Q: Let's go through one computed binder design, mutation by mutation. The target is a DUF4307 domain-containing protein from Janibacter, perhaps only one domain of it. The binder is a minibinder of 86 residues. Here are the two chains.

Target sequence: MTSGAPQTEPDWDPEREEAQAEAHPDRGRRLWWGIGGLLVAVAAAMTIWYGVSATQGAVTSTDIGFERNGEREIVMIFDVTRPTGTALTCTVTAMDGNYARVGTKRQSVPASEESTTRVRSAVRTTTTAVTATVADCAAVD

Starting binder sequence: NHEEEDLLELVSDVEEVVEEMMKKAERRPSRAERLAILAEAMEQAEEFAYHILREARKLGDPELIREIRSRFEKLAIKILERIAAQ

Computed backbone of the complex, before any changes:
Amino acid sequence: MTSGAPQTEPDWDPEREEAQAEAHPDRGRRLWWGIGGLLVAVAAAMTIWYGVSATQGAVTSTDIGFERNGEREIVMIFDVTRPTGTALTCTVTAMDGNYARVGTKRQSVPASEESTTRVRSAVRTTTTAVTATVADCAAVD
Amino acid sequence: NHEEEDLLELVSDVEEVVEEMMKKAERRPSRAERLAILAEAMEQAEEFAYHILREARKLGDPELIREIRSRFEKLAIKILERIAAQ
Repeated sequence: MTSGAPQTEPDWDPEREEAQAEAHPDRGRRLWWGIGGLLVAVAAAMTIWYGVSATQGAVTSTDIGFERNGEREIVMIFDVTRPTGTALTCTVTAMDGNYARVGTKRQSVPASEESTTRVRSAVRTTTTAVTATVADCAAVD
Repeated sequence: NHEEEDLLELVSDVEEVVEEMMKKAERRPSRAERLAILAEAMEQAEEFAYHILREARKLGDPELIREIRSRFEKLAIKILERIAAQ
């Protein structure tokens, strides 16, 4: 007979239960999350401190889309975010279906009171482009 | 001709981008970074020169072809001079 113990109390050896509780994944996972959170925080802090390694200020661009305009032109649509009063120069590149560069352009973005500006940049191409992207943006001297 | 004008404008666009790349290279403190950017500028100049001249030959205007080739040759020399000065 399972004498009273399923008895279970034998299966509940205090040392065994204690070890199981200590090995409970939530506890070990909290420590791991703490280390991961610290690493992310350090990476974020370093990004903030070195985010302007090009000394161009905090500048980001987000590709919104593109529109083909005829056989030899593509219009790149993108958002730039920069400190207010900062003028930018962005390089826009157009590519064909083989990822070959078929057009490129230096696009000026004027300073603005708004930190985010949507830009439409018409890029001439040697042949039909299938996509375009912003290769780089930097603050003007 | 509209197509001819478009090709010349594209050459101007490429020249401006390459000039910006050379300016950006000057701002890098590392010689390796400066040379990497200049090498990329040469690669892009060569890639665009090939494709633009190919399109210009389809138009069949020898003066256009000569002009485009001359502009890319000058651009390549400028890049090479910057590479040599590093």

How does the starting design sit, and how far can we trust the picture?

A: In the model, the binder lays its first two helices against the target. The patch they cover is rich in positive charge: Arg72, Arg101, Lys105, Arg106 and Arg124 all belong to it, with several threonines and the acidic Asp136 among them. From helix 1, the binder's Leu10 rests on target residues Arg124, Thr125 and Thr126, while Val17 sits against Thr91, Thr104, Lys105 and Arg106. Glu20 pairs with Arg106, and Lys24 with Asp136. From helix 2, Phe48 covers Arg101 to Thr104, Glu40 and Glu47 form salt bridges with Arg101, and Glu55 forms one with Arg72. As for trust, the structures and the verdicts on each mutation all come from calculation; no experiment stands behind them, and whether any version really binds is unknown.

Q: The first round is Gln44Pro, in the middle of helix 2, where Gln44 lies against the target's Arg101. What does proline do there?

A: It is expected to hurt, so the starting design remains the parent sequence. Pro44 keeps only a marginal touch on Arg101. Nearby, the binder's Glu40 loses its salt bridge with Arg101, while Glu43 picks one up. Proline fits poorly inside a helix, which probably disturbs this stretch more than the exchange of acids can repair.

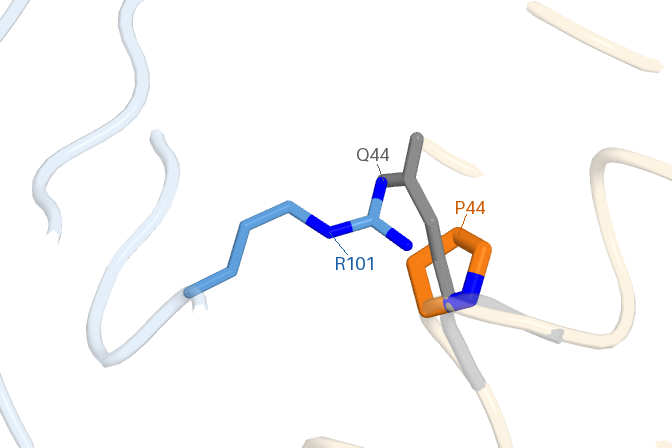
Gln44Pro beside the target's Arg101, with the old side chain in gray, the new one in orange and the target in blue. Throughout, dashed lines are the polar contacts of just the one model drawn; the text goes by what most predictions agree on, which may be fewer bonds.

Q: Next is Arg27Asn, near the end of helix 1. Does removing this positive charge matter?

A: No clear change is expected, and the parent sequence stays as it is. Neither Arg27 nor Asn27 holds a lasting contact with the target in these models. With nothing to lose at the interface, a neutral result is unsurprising.

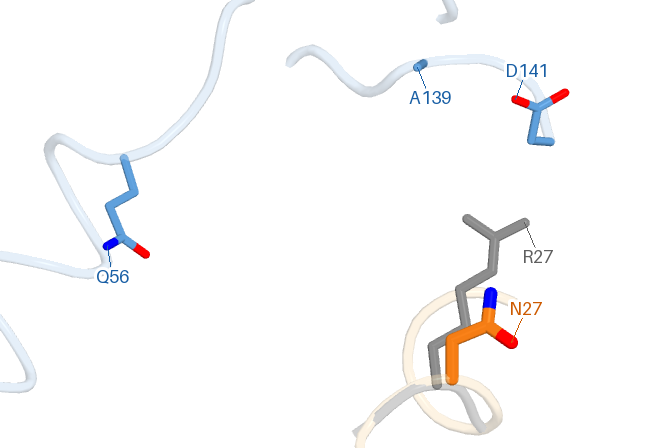
Arg27Asn, shown with the target's Gln56, Ala139 and Asp141.

Q: The third round is Asp13Arg on helix 1. Asp13 lies near the target's Thr104, Lys105 and Arg124, touching them only lightly. What follows from reversing its charge?

A: This mutation is expected to hurt badly, and it is not kept. With Arg13, the modelled complex no longer settles into a dependable arrangement, so there are no new contacts to read. The likely reason is repulsion: an arginine now faces a lysine and an arginine, where an aspartate was at ease.

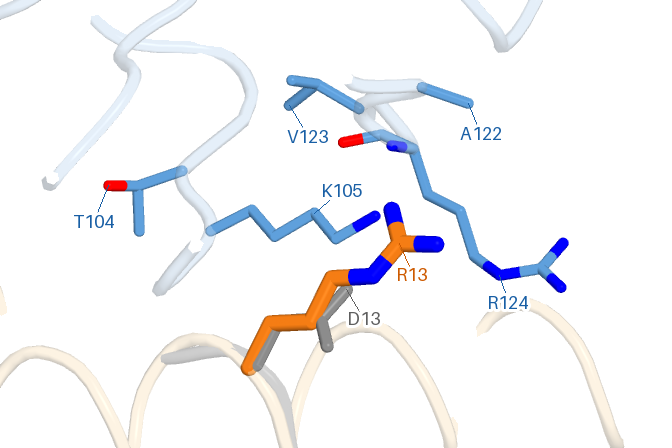
Asp13Arg laid onto the earlier design's pose, near the target's Thr104, Lys105, Ala122, Val123 and Arg124.

Q: Then Glu9Ala, close to the start of helix 1. Glu9 lies against the target's Arg124. What happens when its acid is trimmed away?

A: It is expected to help, and the design carrying Ala9 becomes the new parent sequence. Ala9 still rests against Arg124, so the contact survives the loss of the charge. The model shows no salt bridge from Glu9 in the first place, which may be why its acid isn't missed. Why alanine should actually be better, the contacts don't say.

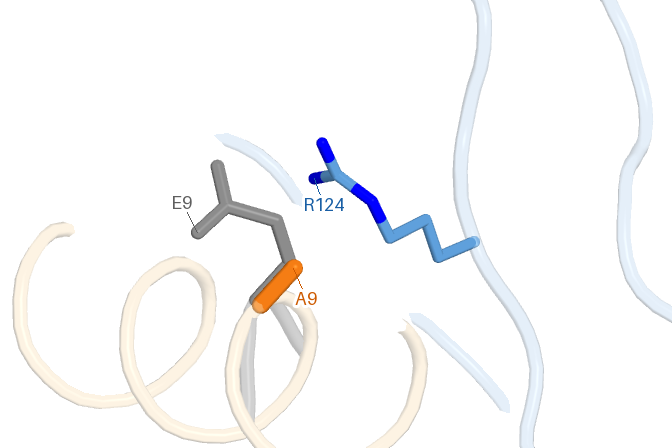
Glu9Ala beside the target's Arg124.

Q: On that new parent comes Glu47Ser, on helix 2. Glu47 forms a salt bridge with the target's Arg101 and also hydrogen-bonds to its backbone. Can serine stand in?

A: Predicted binding stays about level, and the mutation is not carried forward. That is striking, because Ser47 makes no lasting contact with the target: the salt bridge, the hydrogen bond and the packing all go. Perhaps Arg101 is served well enough by other binder residues, such as Glu40, for this loss to be absorbed.

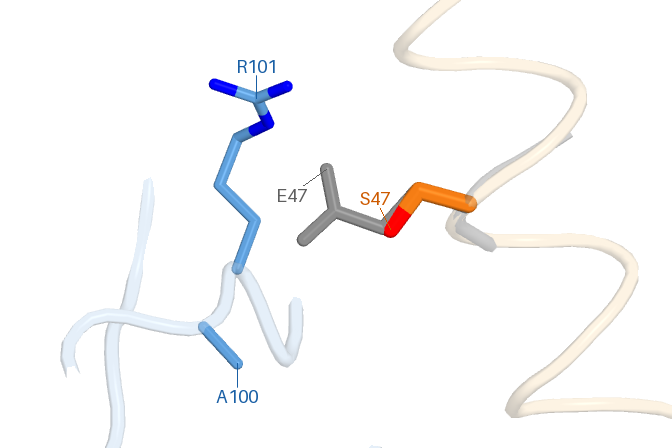
Glu47Ser, with the target's Ala100 and Arg101.

Q: Now Val17Tyr, in the middle of helix 1. Val17 nestles against the target's Thr91, Thr104, Lys105 and Arg106. Is there room for an aromatic ring?

A: Apparently not: the mutation is expected to hurt severely, and Val17 stays. The model loses any reliable placement of the binder on the target. Tyrosine is much bulkier than valine, and a spot touched on several sides by the target probably can't take the extra size.

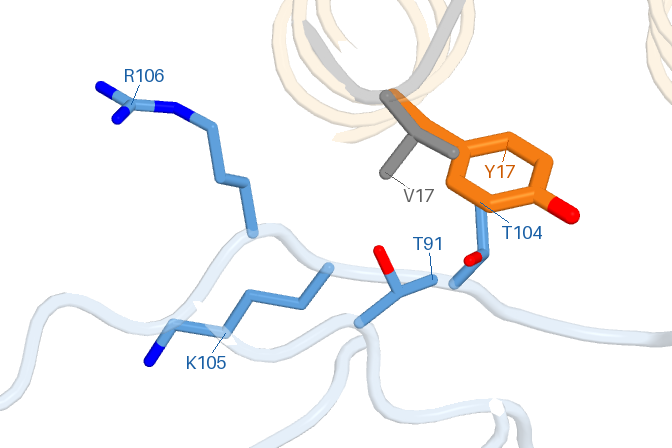
Val17Tyr laid onto the earlier design's pose, near the target's Thr91, Thr104, Lys105 and Arg106.

Q: The next round returns to position 44 with Gln44Phe. Could a large aromatic side chain use Arg101 better than glutamine does?

A: It is expected to hurt, so the parent sequence keeps Gln44. Phe44 does stay on the target's Arg101 and even reaches Thr104. Elsewhere, though, the binder's Arg27 gives up a salt bridge with the target's Asp141 that the current parent has. A bulky, greasy ring may simply suit this polar, charged spot less well, whatever surface it gains.

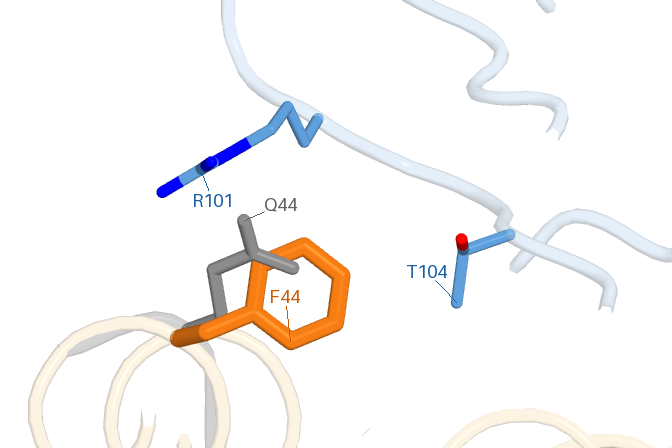
Gln44Phe beside the target's Arg101 and Thr104.

Q: And Gln44Lys, which puts a positive charge at the same place?

A: This one is expected to hurt badly, and it goes no further. Lys44 hardly meets Arg101, the binder's Glu40 loses its salt bridge with that same arginine, and His51 comes away from the target's Thr126. Like charges repel, so a lysine facing Arg101 is a plausible cause of the damage.

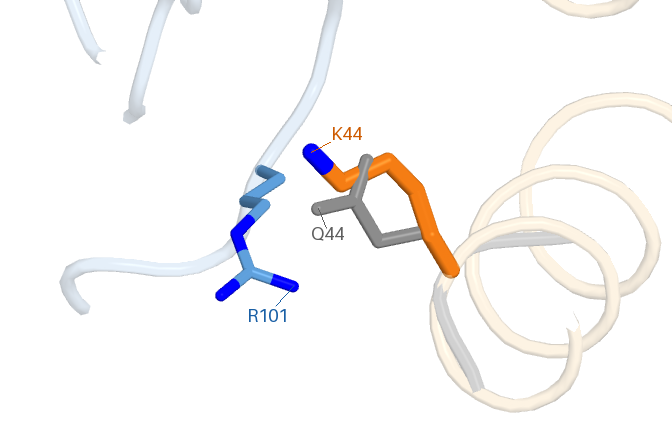
Gln44Lys beside the target's Arg101, with the old binder laid onto the new pose.

Q: Lys24Tyr comes next, on helix 1. Lys24 forms a salt bridge with the target's Asp136. What if it becomes aromatic?

A: The change is expected to be strongly harmful, and Lys24 remains. Tyr24 finds no lasting partner on the target. The salt bridge to Asp136 disappears, as does the one between the binder's Arg27 and Asp141, and Glu20 leaves Thr89. Tyrosine carries no positive charge to offer an aspartate, which probably accounts for at least part of the loss.

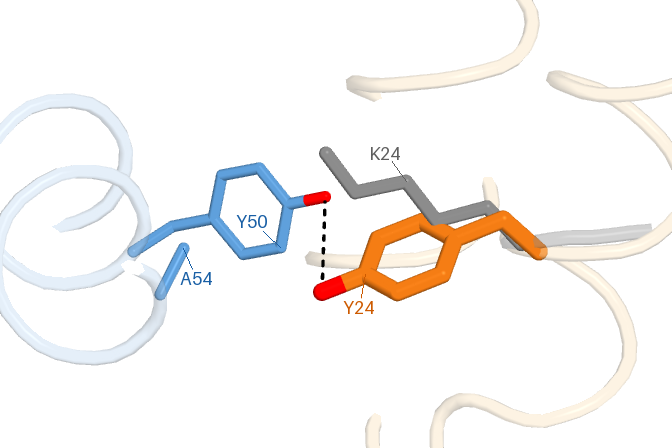
Lys24Tyr near the target's Tyr50 and Ala54, with the old binder laid onto the new pose.

Q: Position 44 comes up again with Gln44Met, a side chain of similar length but without the polar end. How does it fare?

A: It is expected to make little difference, so the parent sequence stands. Met44 lies against Arg101 much as Gln44 does. Glu47 loses its hydrogen bond to the Arg101 backbone and its packing there, yet Glu47Ser already suggests that those contacts can be spared. A slim, uncharged side chain seems to be enough here.

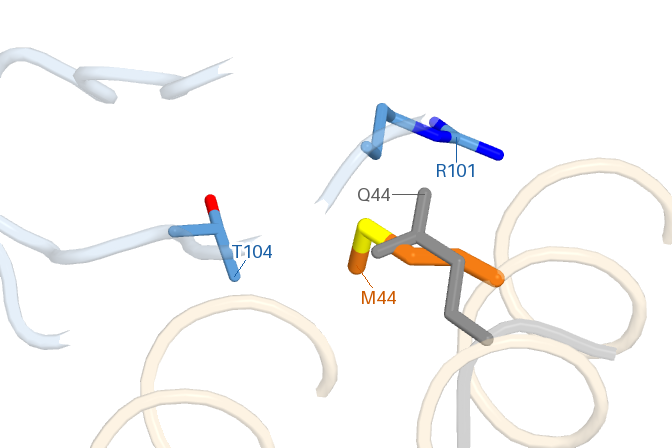
Gln44Met beside the target's Arg101 and Thr104.

Q: Next door is Glu43Asp, also on helix 2. Glu43 has no lasting contact with the target in the current parent. Does a shorter acid change that?

A: The contact changes but the verdict doesn't: the two versions are expected to be about equal, and Glu43 is retained. Asp43 gains a salt bridge with the target's Arg101. Since Arg101 already has acidic partners on the binder, one more may add little.

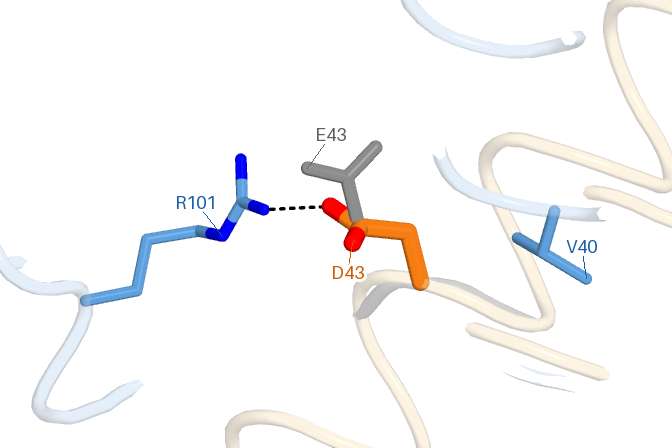
Glu43Asp near the target's Val40 and Arg101, with the old binder laid onto the new pose.

Q: What about Glu43Lys, which flips the charge at that position?

A: Again, no real effect is expected, and the parent sequence is unchanged. Lys43 makes no lasting contact either. The model does lose the salt bridge between Arg27 and the target's Asp141, along with Glu47's hydrogen bond and packing at Arg101, so those interactions look dispensable. Position 43 probably lies far enough from the target to tolerate either charge.

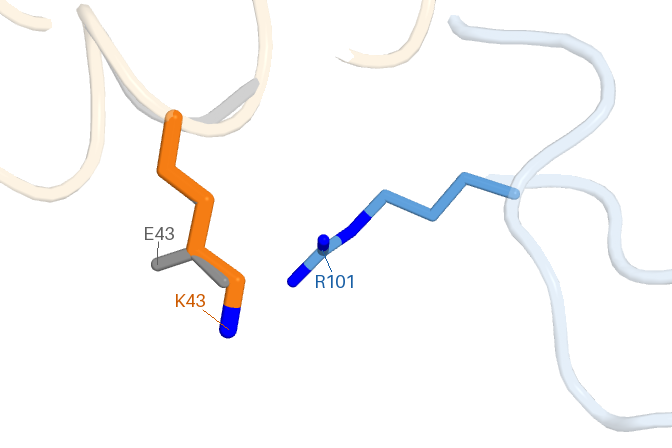
Glu43Lys, with the target's Arg101.

Q: Back on helix 1, the mutation is Leu10Glu. Leu10 rests on the target's Arg124, Thr125 and Thr126. With an arginine so near, does an acid do well?

A: No, it is expected to hurt severely, and Leu10 stays. The modelled complex loses its dependable arrangement, so no replacement contact can be claimed. Being close to a positive charge evidently isn't enough; the likeliest loss is the greasy surface that leucine supplies.

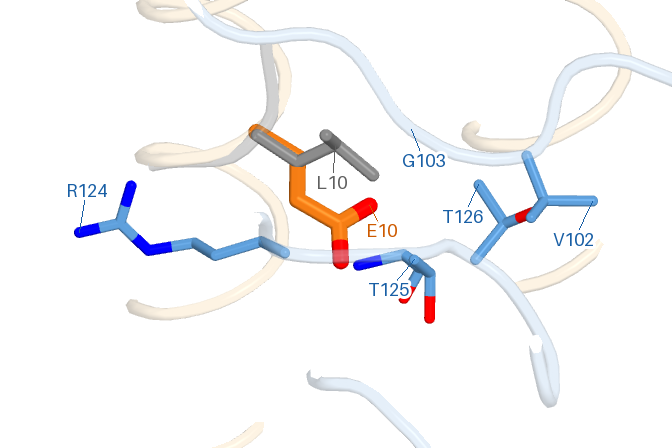
Leu10Glu laid onto the earlier design's pose, near the target's Val102, Gly103, Arg124, Thr125 and Thr126.

Q: Phe48Trp swaps one aromatic for a larger one on helix 2. Phe48 covers the target's Arg101, Val102, Gly103 and Thr104. Is bigger better?

A: Much worse, by prediction, so Phe48 is kept. Trp48 touches the same four target residues, which shows how little a list of contacts can reveal. Around it, Glu40 loses its salt bridge with Arg101, and Glu47 loses its hydrogen bond and packing there. Tryptophan's extra bulk may push this tightly covered region out of its best fit.

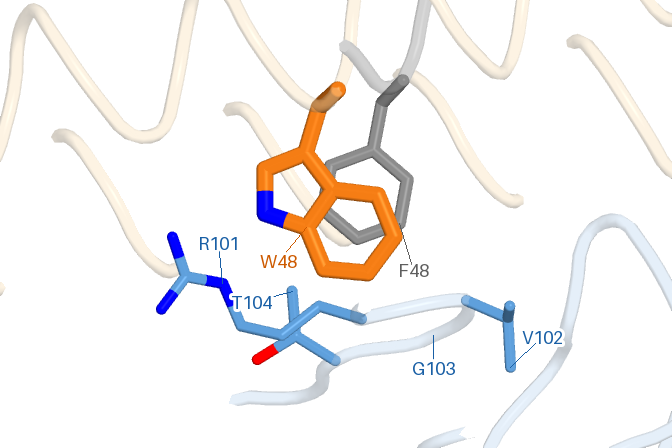
Phe48Trp against the target's Arg101, Val102, Gly103 and Thr104.

Q: Then Glu20Asp, on helix 1. In the current parent, Glu20 lies against the target's Thr89 and Arg106. Does the shorter acid reach?

A: Only in part, but the mutation is expected to be neutral, and Glu20 is retained. Asp20 keeps its contact with Arg106 and lets go of Thr89. The negative charge stays beside the arginine, which may be what counts most here.

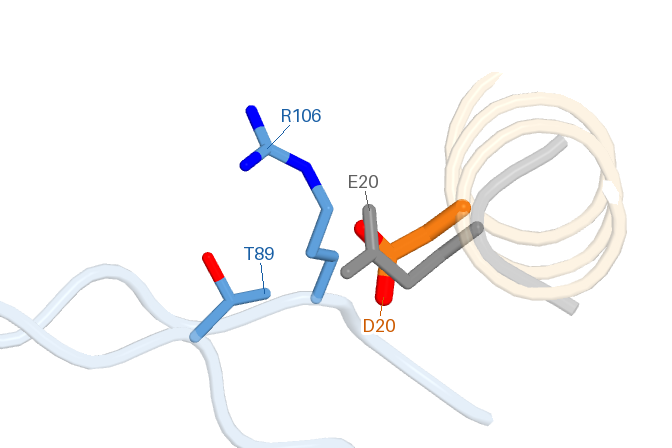
Glu20Asp beside the target's Thr89 and Arg106.

Q: His51Asn is next, on helix 2, where His51 sits against the target's Thr126. What does the smaller polar side chain do?

A: It is expected to help, and the version with both Ala9 and Asn51 becomes the parent sequence. Asn51 trades the contact with Thr126 for a hydrogen bond to the backbone of Arg101. A compact polar side chain that finds a hydrogen-bonding partner is a reasonable explanation for the gain.

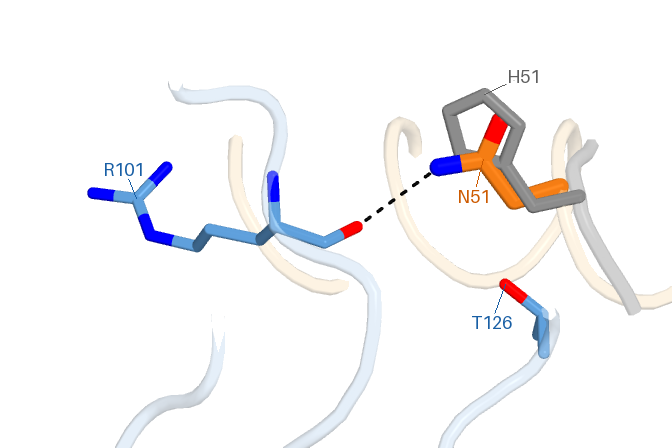
His51Asn, with the target's Arg101 and Thr126.

Q: And Asn51Trp, at the same position in the new parent?

A: A large loss is expected, so Asn51 stays. Trp51 gives up the hydrogen bond to Arg101 and lies against Thr126 instead. His51 touched Thr126 too, without such a penalty, so the trouble probably lies in tryptophan's size rather than in where it points.

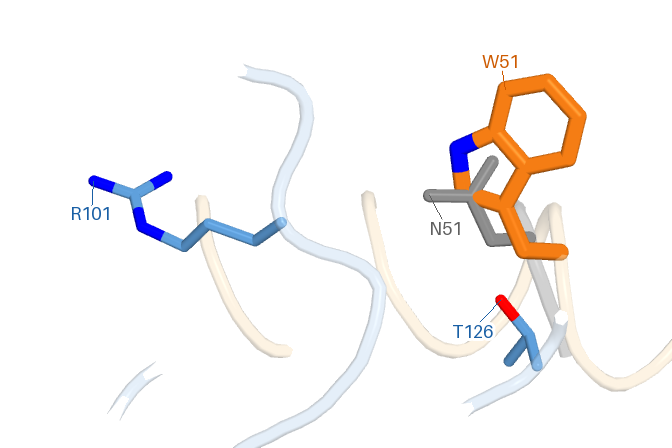
Asn51Trp, with the target's Arg101 and Thr126.

Q: Which design stands at the end, and how does it compare with the start?

A: The best design is the starting one with Glu9Ala and His51Asn, and it is expected to bind far better than the start. Its modelled interface is a confident one. Leu10, Val17 and Phe48 hold their places, Lys24 still pairs with the target's Asp136, and Asn51 keeps its hydrogen bond to Arg101. Asp13 now forms a salt bridge with Arg124, and Glu16 one with Arg106.

Final binder sequence: NHEEEDLLALVSDVEEVVEEMMKKAERRPSRAERLAILAEAMEQAEEFAYNILREARKLGDPELIREIRSRFEKLAIKILERIAAQ

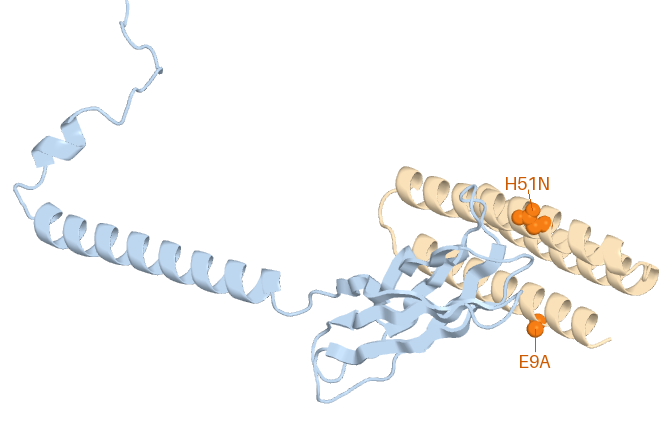
The whole final complex, with the target in pale blue, the binder in pale orange and the side chains that differ from the start as orange spheres.

Q: So what does this target want from a binder?

A: The predictions favor a snug, greasy core with charges matched around it. At the core, position 10 wants a hydrophobic side chain such as leucine, and glutamate fails there. Position 17 wants something small like valine rather than tyrosine, and position 48 prefers phenylalanine to the larger tryptophan.

Around that core, the target's many arginines and lysines favor acids on the binder. Position 13 suits aspartate and rejects arginine, while either acid will do at position 20. Position 24 is the counterpart: its lysine answers Asp136, and tyrosine can't replace it.

Facing Arg101, position 44 accepts slim, uncharged glutamine or methionine, but proline, phenylalanine and especially lysine are predicted to cost binding. Position 51 favors asparagine over histidine, and tryptophan is to be avoided. Alanine is preferred to glutamate at position 9, for reasons the model leaves open.

Positions 27, 43 and 47 look forgiving in the changes tried, even where a salt bridge is gained or lost. That is a useful caution: a visible contact isn't always one that matters. Glu40 and Glu55 also form salt bridges, with Arg101 and Arg72, but neither was mutated, so their importance remains an open question.